The target is an NAD/NADP transhydrogenase alpha subunit-like protein from Azospirillum, or possibly one domain of it. Its site is a patch of beta strands and neighboring loops, and the binder is a 124-residue nanobody.

Target sequence: MKTFILSDDAMGRPSAVLPAPTTTFTIVLSPGQAKMAPVPTGARVVLFSASAPFWARIGETAAVPTADVLDGNGPEANPVARALEGASLIGLAAASACAVSLSFYR

Starting nanobody: QVQLQESGGGLVQAGESLRLSCAASGGTFSNYAMGWFRQAPGKEREFVASITPSGDGQYAMDFVKGRFTISRDNSKNTLYLQMNSLKPEDTAVYYCAAVESLILDNGPSGYDYWGQGTQVTVSS

Folding the sequences together gives this model.
């Protein structure tokens, strides 16, 4: 698992890019399906990428919302990057067929 | 391959506690993600809680969060559900389920092996 630190440029200075991940999971969701992916030991950051829109919650079950959620516990639509803060699971859900790539950094 | 048998169900009063057990035999228990589901009469099976093969990751649904705790003892090949502050709406048949996977599915189709169920009845 790579560390979440920017790669150096040709002059040894920090660049605008992360190194390619070496610890990735792919979660396949059927329409309306929800799953929870394990967080690998030592991971501190997750990056998301997906083939279609999805909903996520760190440390909690995710679902596709069907009504307004105003209690502060709404899932996130299409998050890009999140600190895991000790969470051991990531909840994922999608309304359409969706493959979610999870890339982990320490 | 793996065979599952639930125990510990019964009749309790609202506000009381109950501990369910699921004994596993056959196969290697520590290779399996485990889940608890429940089914009230005339309803579909409902996901309650799940736990990873190692026990390092665990989760319970919001409707039981803070009241139910899933755990496992891989040395005893046993899955547990500690149910506290029971309510009449918790009345159901409780099932344990297993799948050889690191991914926890919240739906019953994600599990390959099932116990026979144990009845939990909570009176008001």
């Amino acid at each position: 698992m790579k560390t979440f630190i920017l790669s150096d440029d040709a002059m040894g200075r920090p660049s605008a890019v992360l190194p390619a991940p070496t610890t990735t999971f792919t979660i396949v969701l059927s329409p309306g399906q929800a799953k929870m992916a394990p967080v690998p030991t030592g991971a501190r950051v997750v990056l998301f990428s997906a083939s279609a829109p999805f909903w996520a919650r760190i440390g909690e079950t995710a679902a596709v919302p069907t009504a307004d959620v105003l209690d502060g516990n709404g899932p996130e639509a299409n998050p890009v990057a999140r600190a895991l803060e000790g969470a051991s699971l990531i909840g994922l859900a999608a309304a359409s067929a969706c493959a979610v790539s999870l890339s982990f950094y320490r | 391959q793996v065979q599952l048998q639930e125990s510990g169900g019964g009749l309790v009063q609202a506000g009381e506690s109950l501990r369910l057990s699921c004994a596993a035999s056959g196969g290697t228990f520590s290779n399996y993600a485990m889940g608890w589901f429940r089914q009230a009469p005339g309803k579909e099976r409902e996901f309650v809680a799940s736990i990873t093969p190692s026990g390092d990751g665990q989760y319970a649904m919001d409707f039981v969060k803070g009241r139910f705790t899933i755990s496992r003892d891989n040395s005893k090949n046993t899955l547990y559900l500690q149910m506290n502050s029971l309510k009449p709406e918790d009345t159901a048949v409780y099932y344990c389920a297993a799948v050889e996977s690191l991914i926890l599915d919240n739906g019953p189709s994600g599990y390959d092996y099932w116990g026979q169920g144990t009845q939990v009845t909570v009176s008001s």

All structures and outcomes here come from computation, and none was measured in the laboratory. Numbering runs sequentially along each chain, not by an antibody scheme.

In the starting model, the nanobody's CDR3 loop lies along a target strand. Its I103 touches target I27 and K35, L104 makes a backbone hydrogen bond with target M36 and touches L89, and D105 meets target Q33 and K35. From CDR2, Y59 contacts target M36, E60 and T61, while framework K65 forms a salt bridge with target E60. Substitutions are always in the nanobody, and each mutant is built on and compared with the running best, initially this starting design.

What does I103V + G107Y do, when I103 rests against target I27 and K35 and G107 has no steady contact?

Prediction: The pair is predicted to be helpful and becomes the running best. V103 keeps only the K35 contact, while Y107 lies against target G32 and Q33 and hydrogen bonds to the backbone of P31 and Q33. The pose shifts: N106 engages target A34, L104 trades target L89 for packing against M36, and Y59 lets go of target E60. The tyrosine's added contacts are a plausible cause, but this mutant cannot separate the two substitutions.

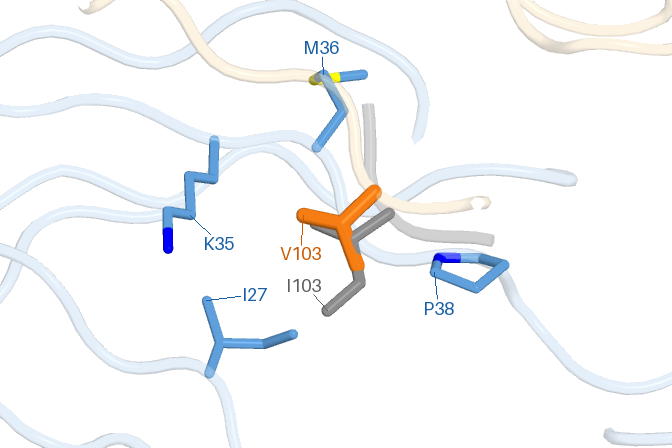
I103V near target I27, K35, M36 and P38, with the old side chain gray, the new one orange and target residues blue. The close-ups each come from a single predicted structure, whose polar contacts are dashed; only those that persist from model to model count as bonds in the text.

L102 in CDR3 leans on target P38. How does L102T fare?

Prediction: The change is predicted to be harmless, with no real gain, so the running best stands. Threonine still reaches P38, suggesting that this contact does not need leucine's full length.

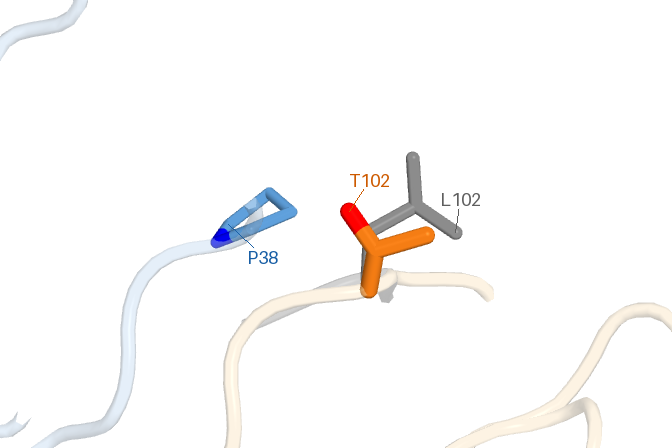
L102T beside target P38.

In CDR2, G57 grazes target L89, and Y59 now lies against target A34, M36 and T61. What comes of G57S + Y59Q?

Prediction: This mutant is expected to be harmless but no better, and is not kept. S57 packs against L89, while Q59 holds M36 and T61 but loses A34. Either the differences offset each other or neither matters much.

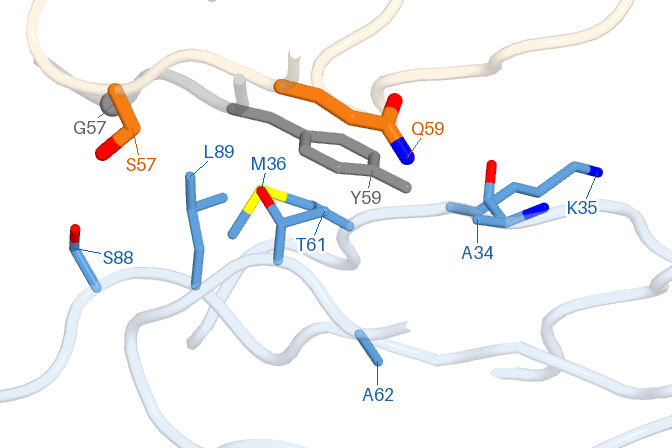
G57S + Y59Q with target A34, M36, T61 and L89.

What happens with Y59H + L104F, where Y59 contacts target A34, M36 and T61, and CDR3's L104 both packs against target M36 and bonds to its backbone?

Prediction: The combination is predicted to be very harmful. No reliable pose emerges, so there are no new contacts to read. A rigid ring at 104 might crowd the paired backbones, though this mutant alone cannot assign blame.

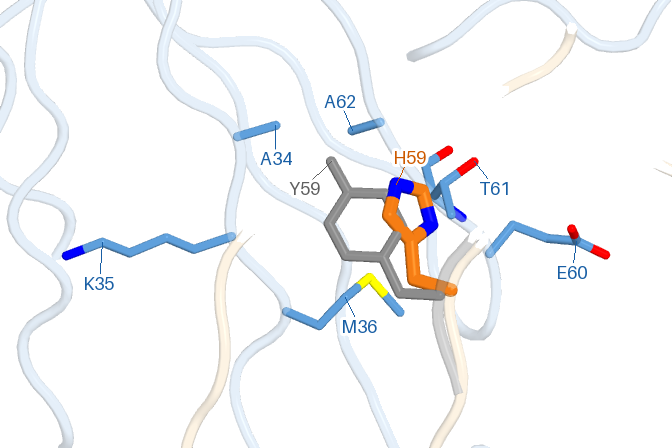
Y59H near target A34, M36 and T61, with the mutant laid onto the earlier pose.

V103 sits against target K35. What is the effect of V103D?

Prediction: Aspartate is predicted to be very harmful, and the model cannot place the nanobody with confidence. Although a nearby lysine might seem to invite an acid, the position probably uses the nonpolar stem of K35. Aspartate is also less suited than valine to an extended backbone.

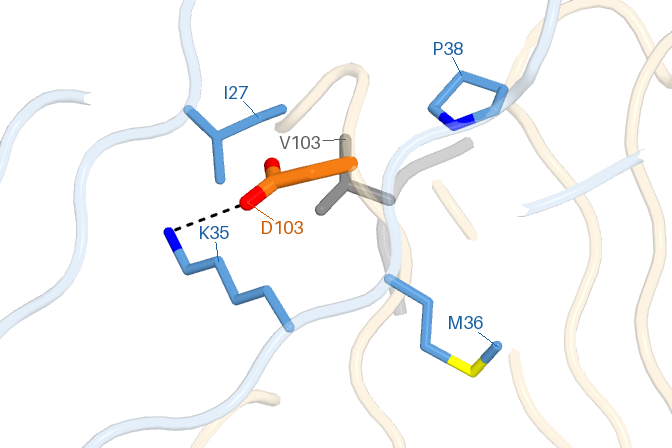
V103D among target I27, K35, M36 and P38.

CDR2's T52 only brushes target L89, while L104 holds target M36 by side chain and backbone. How does T52A + L104P turn out?

Prediction: Severe harm is predicted, with no trustworthy pose. Proline lacks a backbone NH and restricts the chain's shape, so it could disrupt the pairing with M36. A contribution from T52A cannot be excluded.

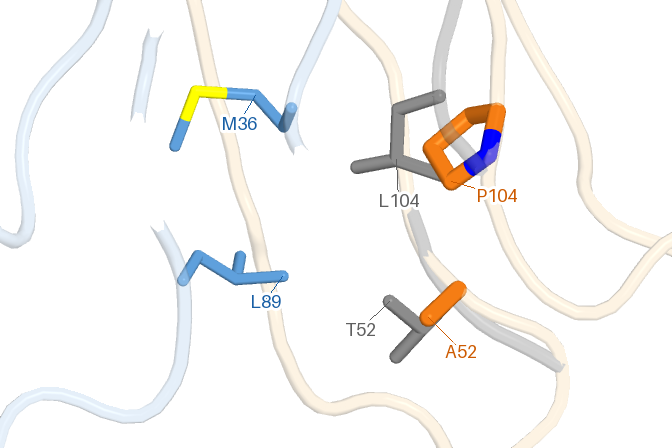
T52A + L104P near target M36 and L89, with the mutant laid onto the earlier pose.

And T52E alone, at that same light contact with target L89?

Prediction: It is predicted to be harmful. E52 does pack against L89, but placing a charge beside a hydrophobic side chain may cost more than the added contact returns.

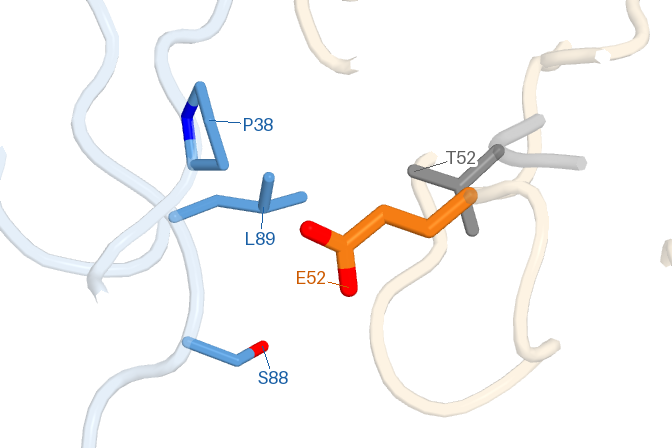
T52E with target P38, S88 and L89.

What does Y59V do in place of the ring that touches target A34, M36 and T61?

Prediction: The model finds it harmless, about level with the running best, which stays. V59 touches only M36. Elsewhere, L104 regains target L89, and Y107 swaps its hydrogen bond from the backbone of target P31 to that of G32. A large aromatic residue appears unnecessary at 59.

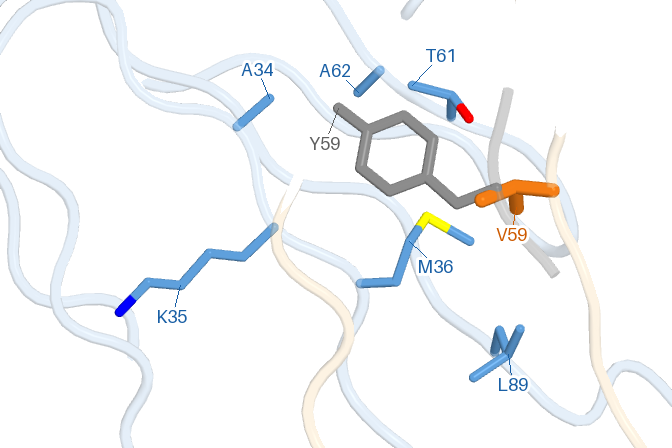
Y59V with target A34, M36, T61 and L89.

V103 and D105 both pack against target K35, and D105 also hydrogen bonds to target Q33. What follows from V103L + D105S?

Prediction: Together they are predicted to be very harmful, leaving no dependable pose. Leucine lacks the branching next to the backbone that valine and isoleucine share, and serine gives up aspartate's reach and charge. Either loss could be responsible.

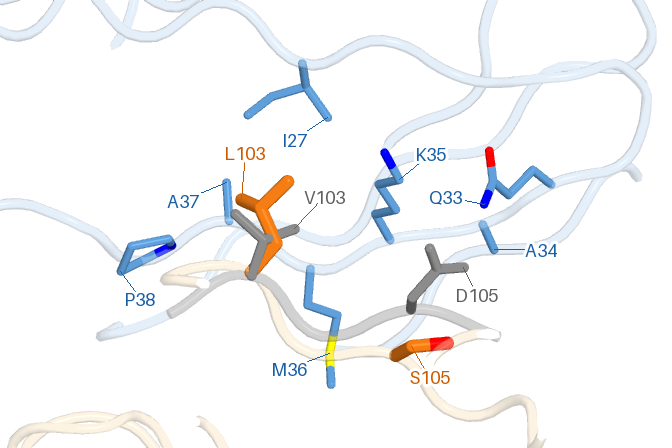
V103L + D105S beside target I27, Q33, K35 and M36.

CDR3's N106 rests on target A34 and hydrogen bonds to its backbone through both main chain and side chain. How does N106Q compare?

Prediction: The longer amide is predicted to be harmful. Q106 keeps the main-chain bond and packs against target A34 and T61, but the side-chain bond is gone. The pose shifts, Y107 loses its bonds to target P31 and Q33, and nanobody D62 comes close to the like-charged target E60. Asparagine's length seems to suit this spot.

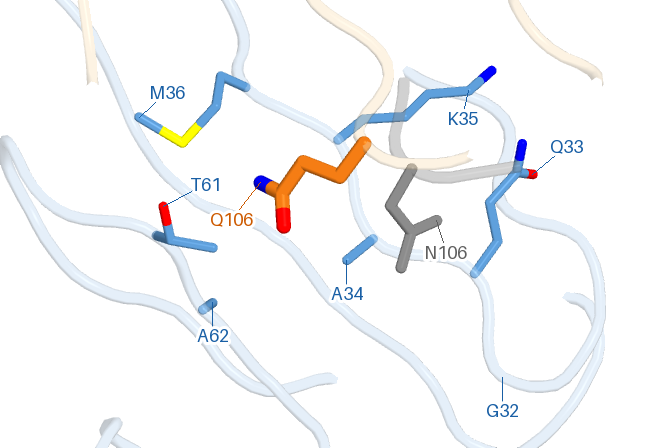
N106Q with target Q33, A34, M36 and T61.

What about L104F by itself, replacing the leucine that packs against and bonds to target M36?

Prediction: This single substitution is predicted to be very harmful, with no credible pose. It is therefore enough to account for the result of Y59H + L104F. Hydrophobic character alone apparently does not suffice here, and leucine's size and shape probably matter.

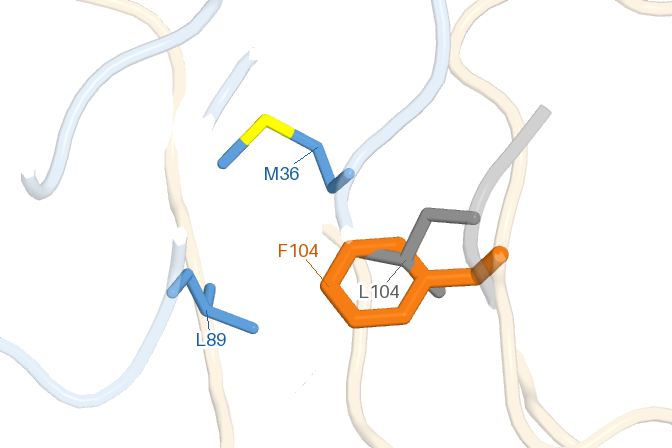
L104F near target M36 and L89.

N106D puts an acid of nearly the same shape where the amide bonds to target A34. What is the outcome?

Prediction: Harm is predicted, and the pose is too uncertain to interpret. Aspartate lacks the side-chain NH₂ that can donate a hydrogen bond to a backbone carbonyl. Together with N106Q, this suggests that the position needs a donor at the right distance.

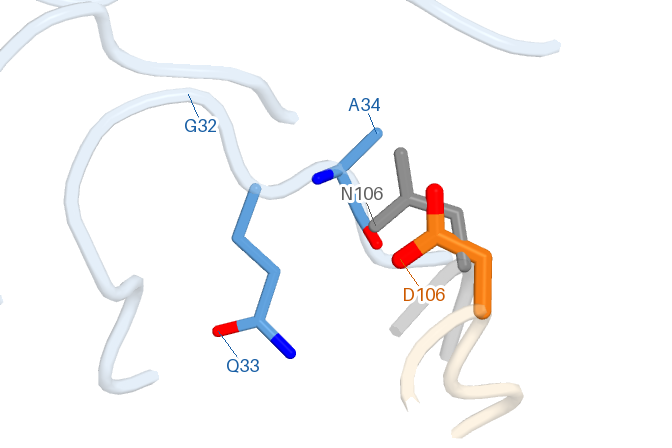
N106D beside target G32, Q33 and A34.

With G57 skimming target L89 and Y59 against target A34, M36 and T61, what does G57T + Y59T bring?

Prediction: The pair is predicted to be helpful and is carried forward as the running best. The threonines themselves make little contact: T57 grazes M36 and T61, and T59 grazes T61. The gains appear nearby, as T52 and D56 pack against target L89 and D56 hydrogen bonds to target S88. CDR2 may be settling differently, though neither threonine can be credited alone.

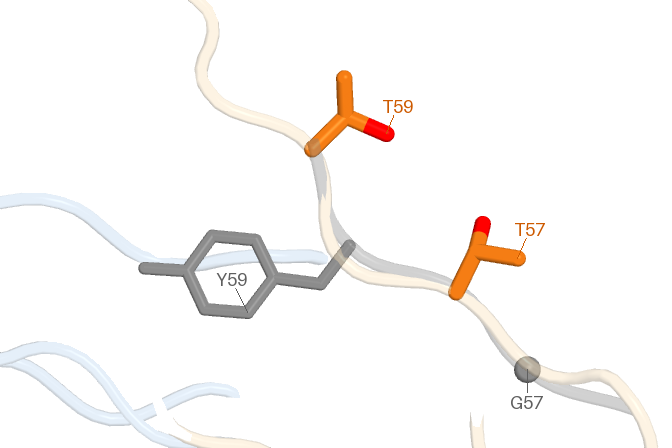
G57T + Y59T, with the old binder laid onto the new pose and no target residue close enough to draw.

Between those threonines, Q58 hydrogen bonds to the backbone of target A34 and touches target M36. How does Q58M perform?

Prediction: Methionine is predicted to be helpful, and this mutant becomes the running best. The hydrogen bond is lost, but M58 packs against target A34, K35, M36 and T61. A flexible nonpolar chain probably fits this surface well enough to outweigh the polar contact.

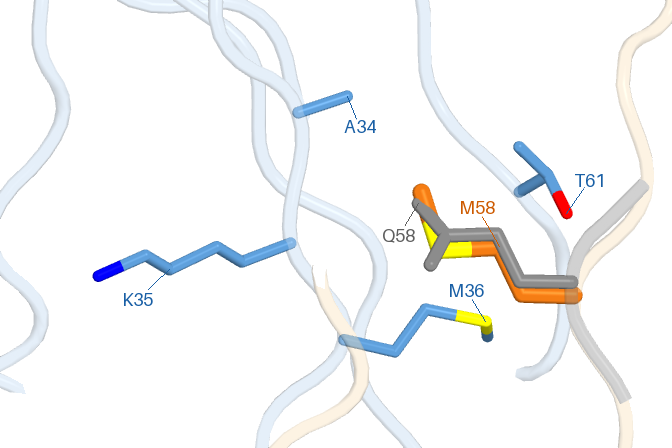
Q58M with target A34, K35, M36 and T61.

D56 hydrogen bonds to target S88 and lies against target L89. Where does D56Y lead?

Prediction: The substitution is predicted to be harmful. Y56 still bonds to S88 and packs against both S88 and L89, while M58 loses target K35. The ring may nudge CDR2 out of place, but the contacts do not clearly explain the result.

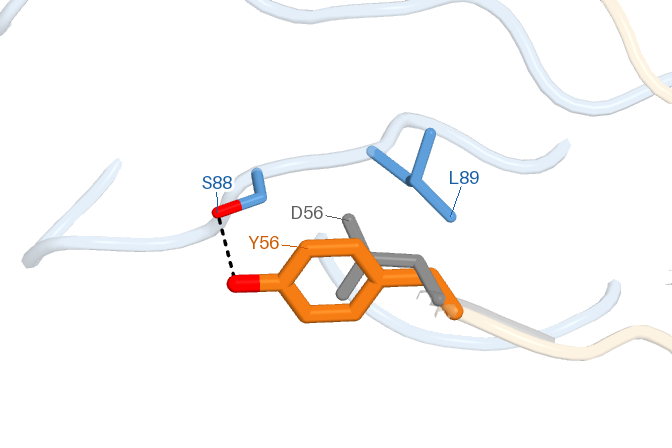
D56Y beside target S88 and L89.

What is the effect of Y107S, given that the tyrosine covers target G32 and Q33 and bonds to the backbone of P31 and Q33?

Prediction: Serine is expected to be harmful. It only packs against Q33, losing both hydrogen bonds and the G32 contact, presumably because it is too short. This supports a real role for the tyrosine introduced alongside I103V.

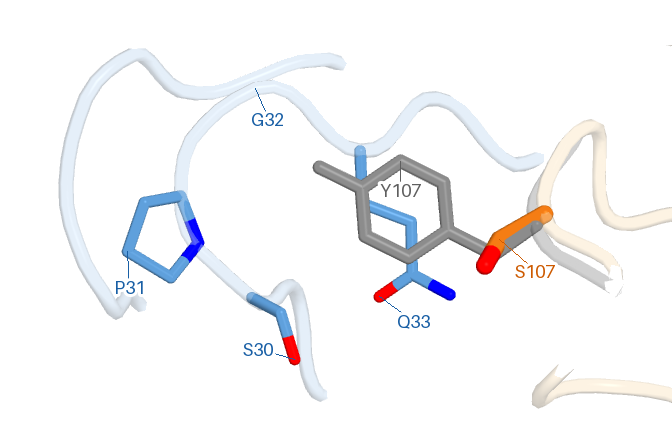
Y107S with target S30, P31, G32 and Q33.

L104 and N106 pair with the backbone of target M36 and A34, respectively. What does L104P + N106K do?

Prediction: This mutant is predicted to be very harmful, and no convincing pose is found. Proline could break the backbone pairing, and lysine is longer than asparagine and charged. Their separate effects are unknown.

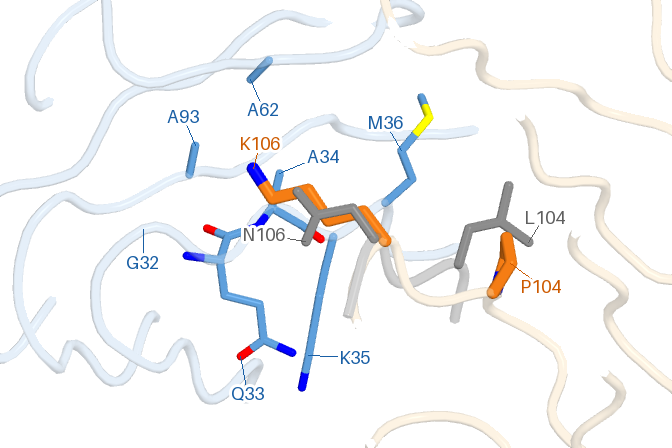
L104P + N106K near target A34, K35 and M36, with the mutant laid onto the earlier pose.

T52 now packs against target L89, and L104 still grips target M36. How does T52N + L104E fare?

Prediction: The pair is predicted to be very harmful. N52 has no steady contact, and M58 loses target K35, although E104 keeps both the backbone bond and the packing with M36. A charge against methionine is probably costly, but the lost L89 contact may contribute too.

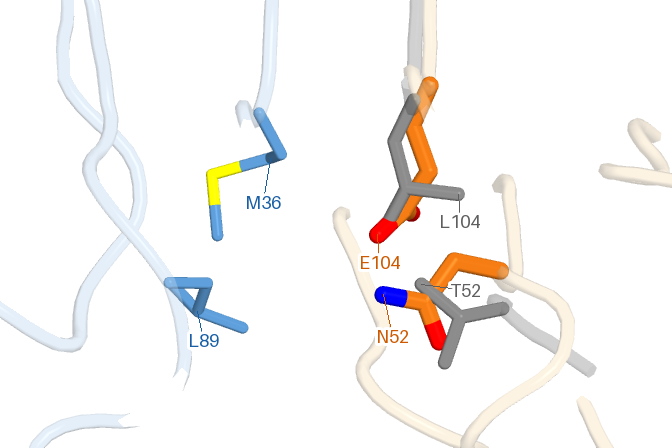
T52N + L104E near target M36 and L89.

The best design overall carries G57T + Q58M + Y59T + I103V + G107Y. It is predicted to be far better than the start, with a confidently modelled interface.

Final nanobody: QVQLQESGGGLVQAGESLRLSCAASGGTFSNYAMGWFRQAPGKEREFVASITPSGDTMTAMDFVKGRFTISRDNSKNTLYLQMNSLKPEDTAVYYCAAVESLVLDNYPSGYDYWGQGTQVTVSS

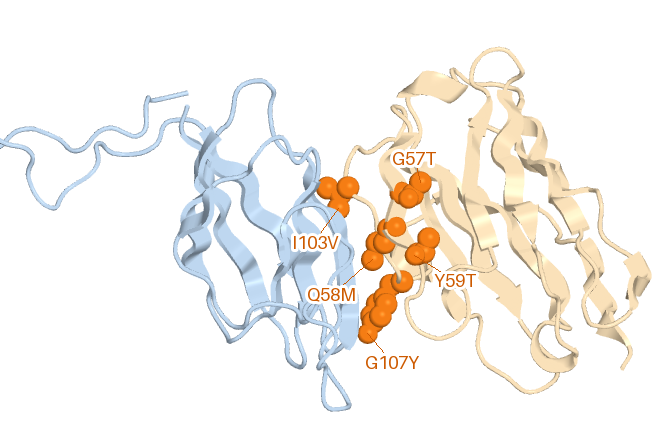
The whole final complex, with the target pale blue, the nanobody pale orange and the side chains that differ from the start as orange spheres.

The predictions favor a CDR3 that pairs with the target's backbone at A34 and M36. On the nanobody, that means leucine at 104 against target M36 and asparagine at 106, whose short amide also bonds to target A34. They favor a small, branched, nonpolar residue such as valine at 103 against target K35, and tyrosine at 107 reaching target P31, G32 and Q33. Aspartate at 105 contacts target Q33 and K35, though it was never changed alone. Position 102 accepts leucine or threonine against target P38.

In CDR2, the predictions favor methionine at 58 across target A34, K35, M36 and T61, with threonine at 52 and aspartate at 56 meeting the target's S88 and L89 patch. Threonines at 57 and 59 help as a pair, and 59 tolerates several side chains.

The models argue against acids at nanobody positions 52, 103 and 106, aromatic rings at 56 and 104, a longer amide at 106 and a short side chain at 107. Proline and glutamate at 104 also look risky, although each was tried only alongside another substitution.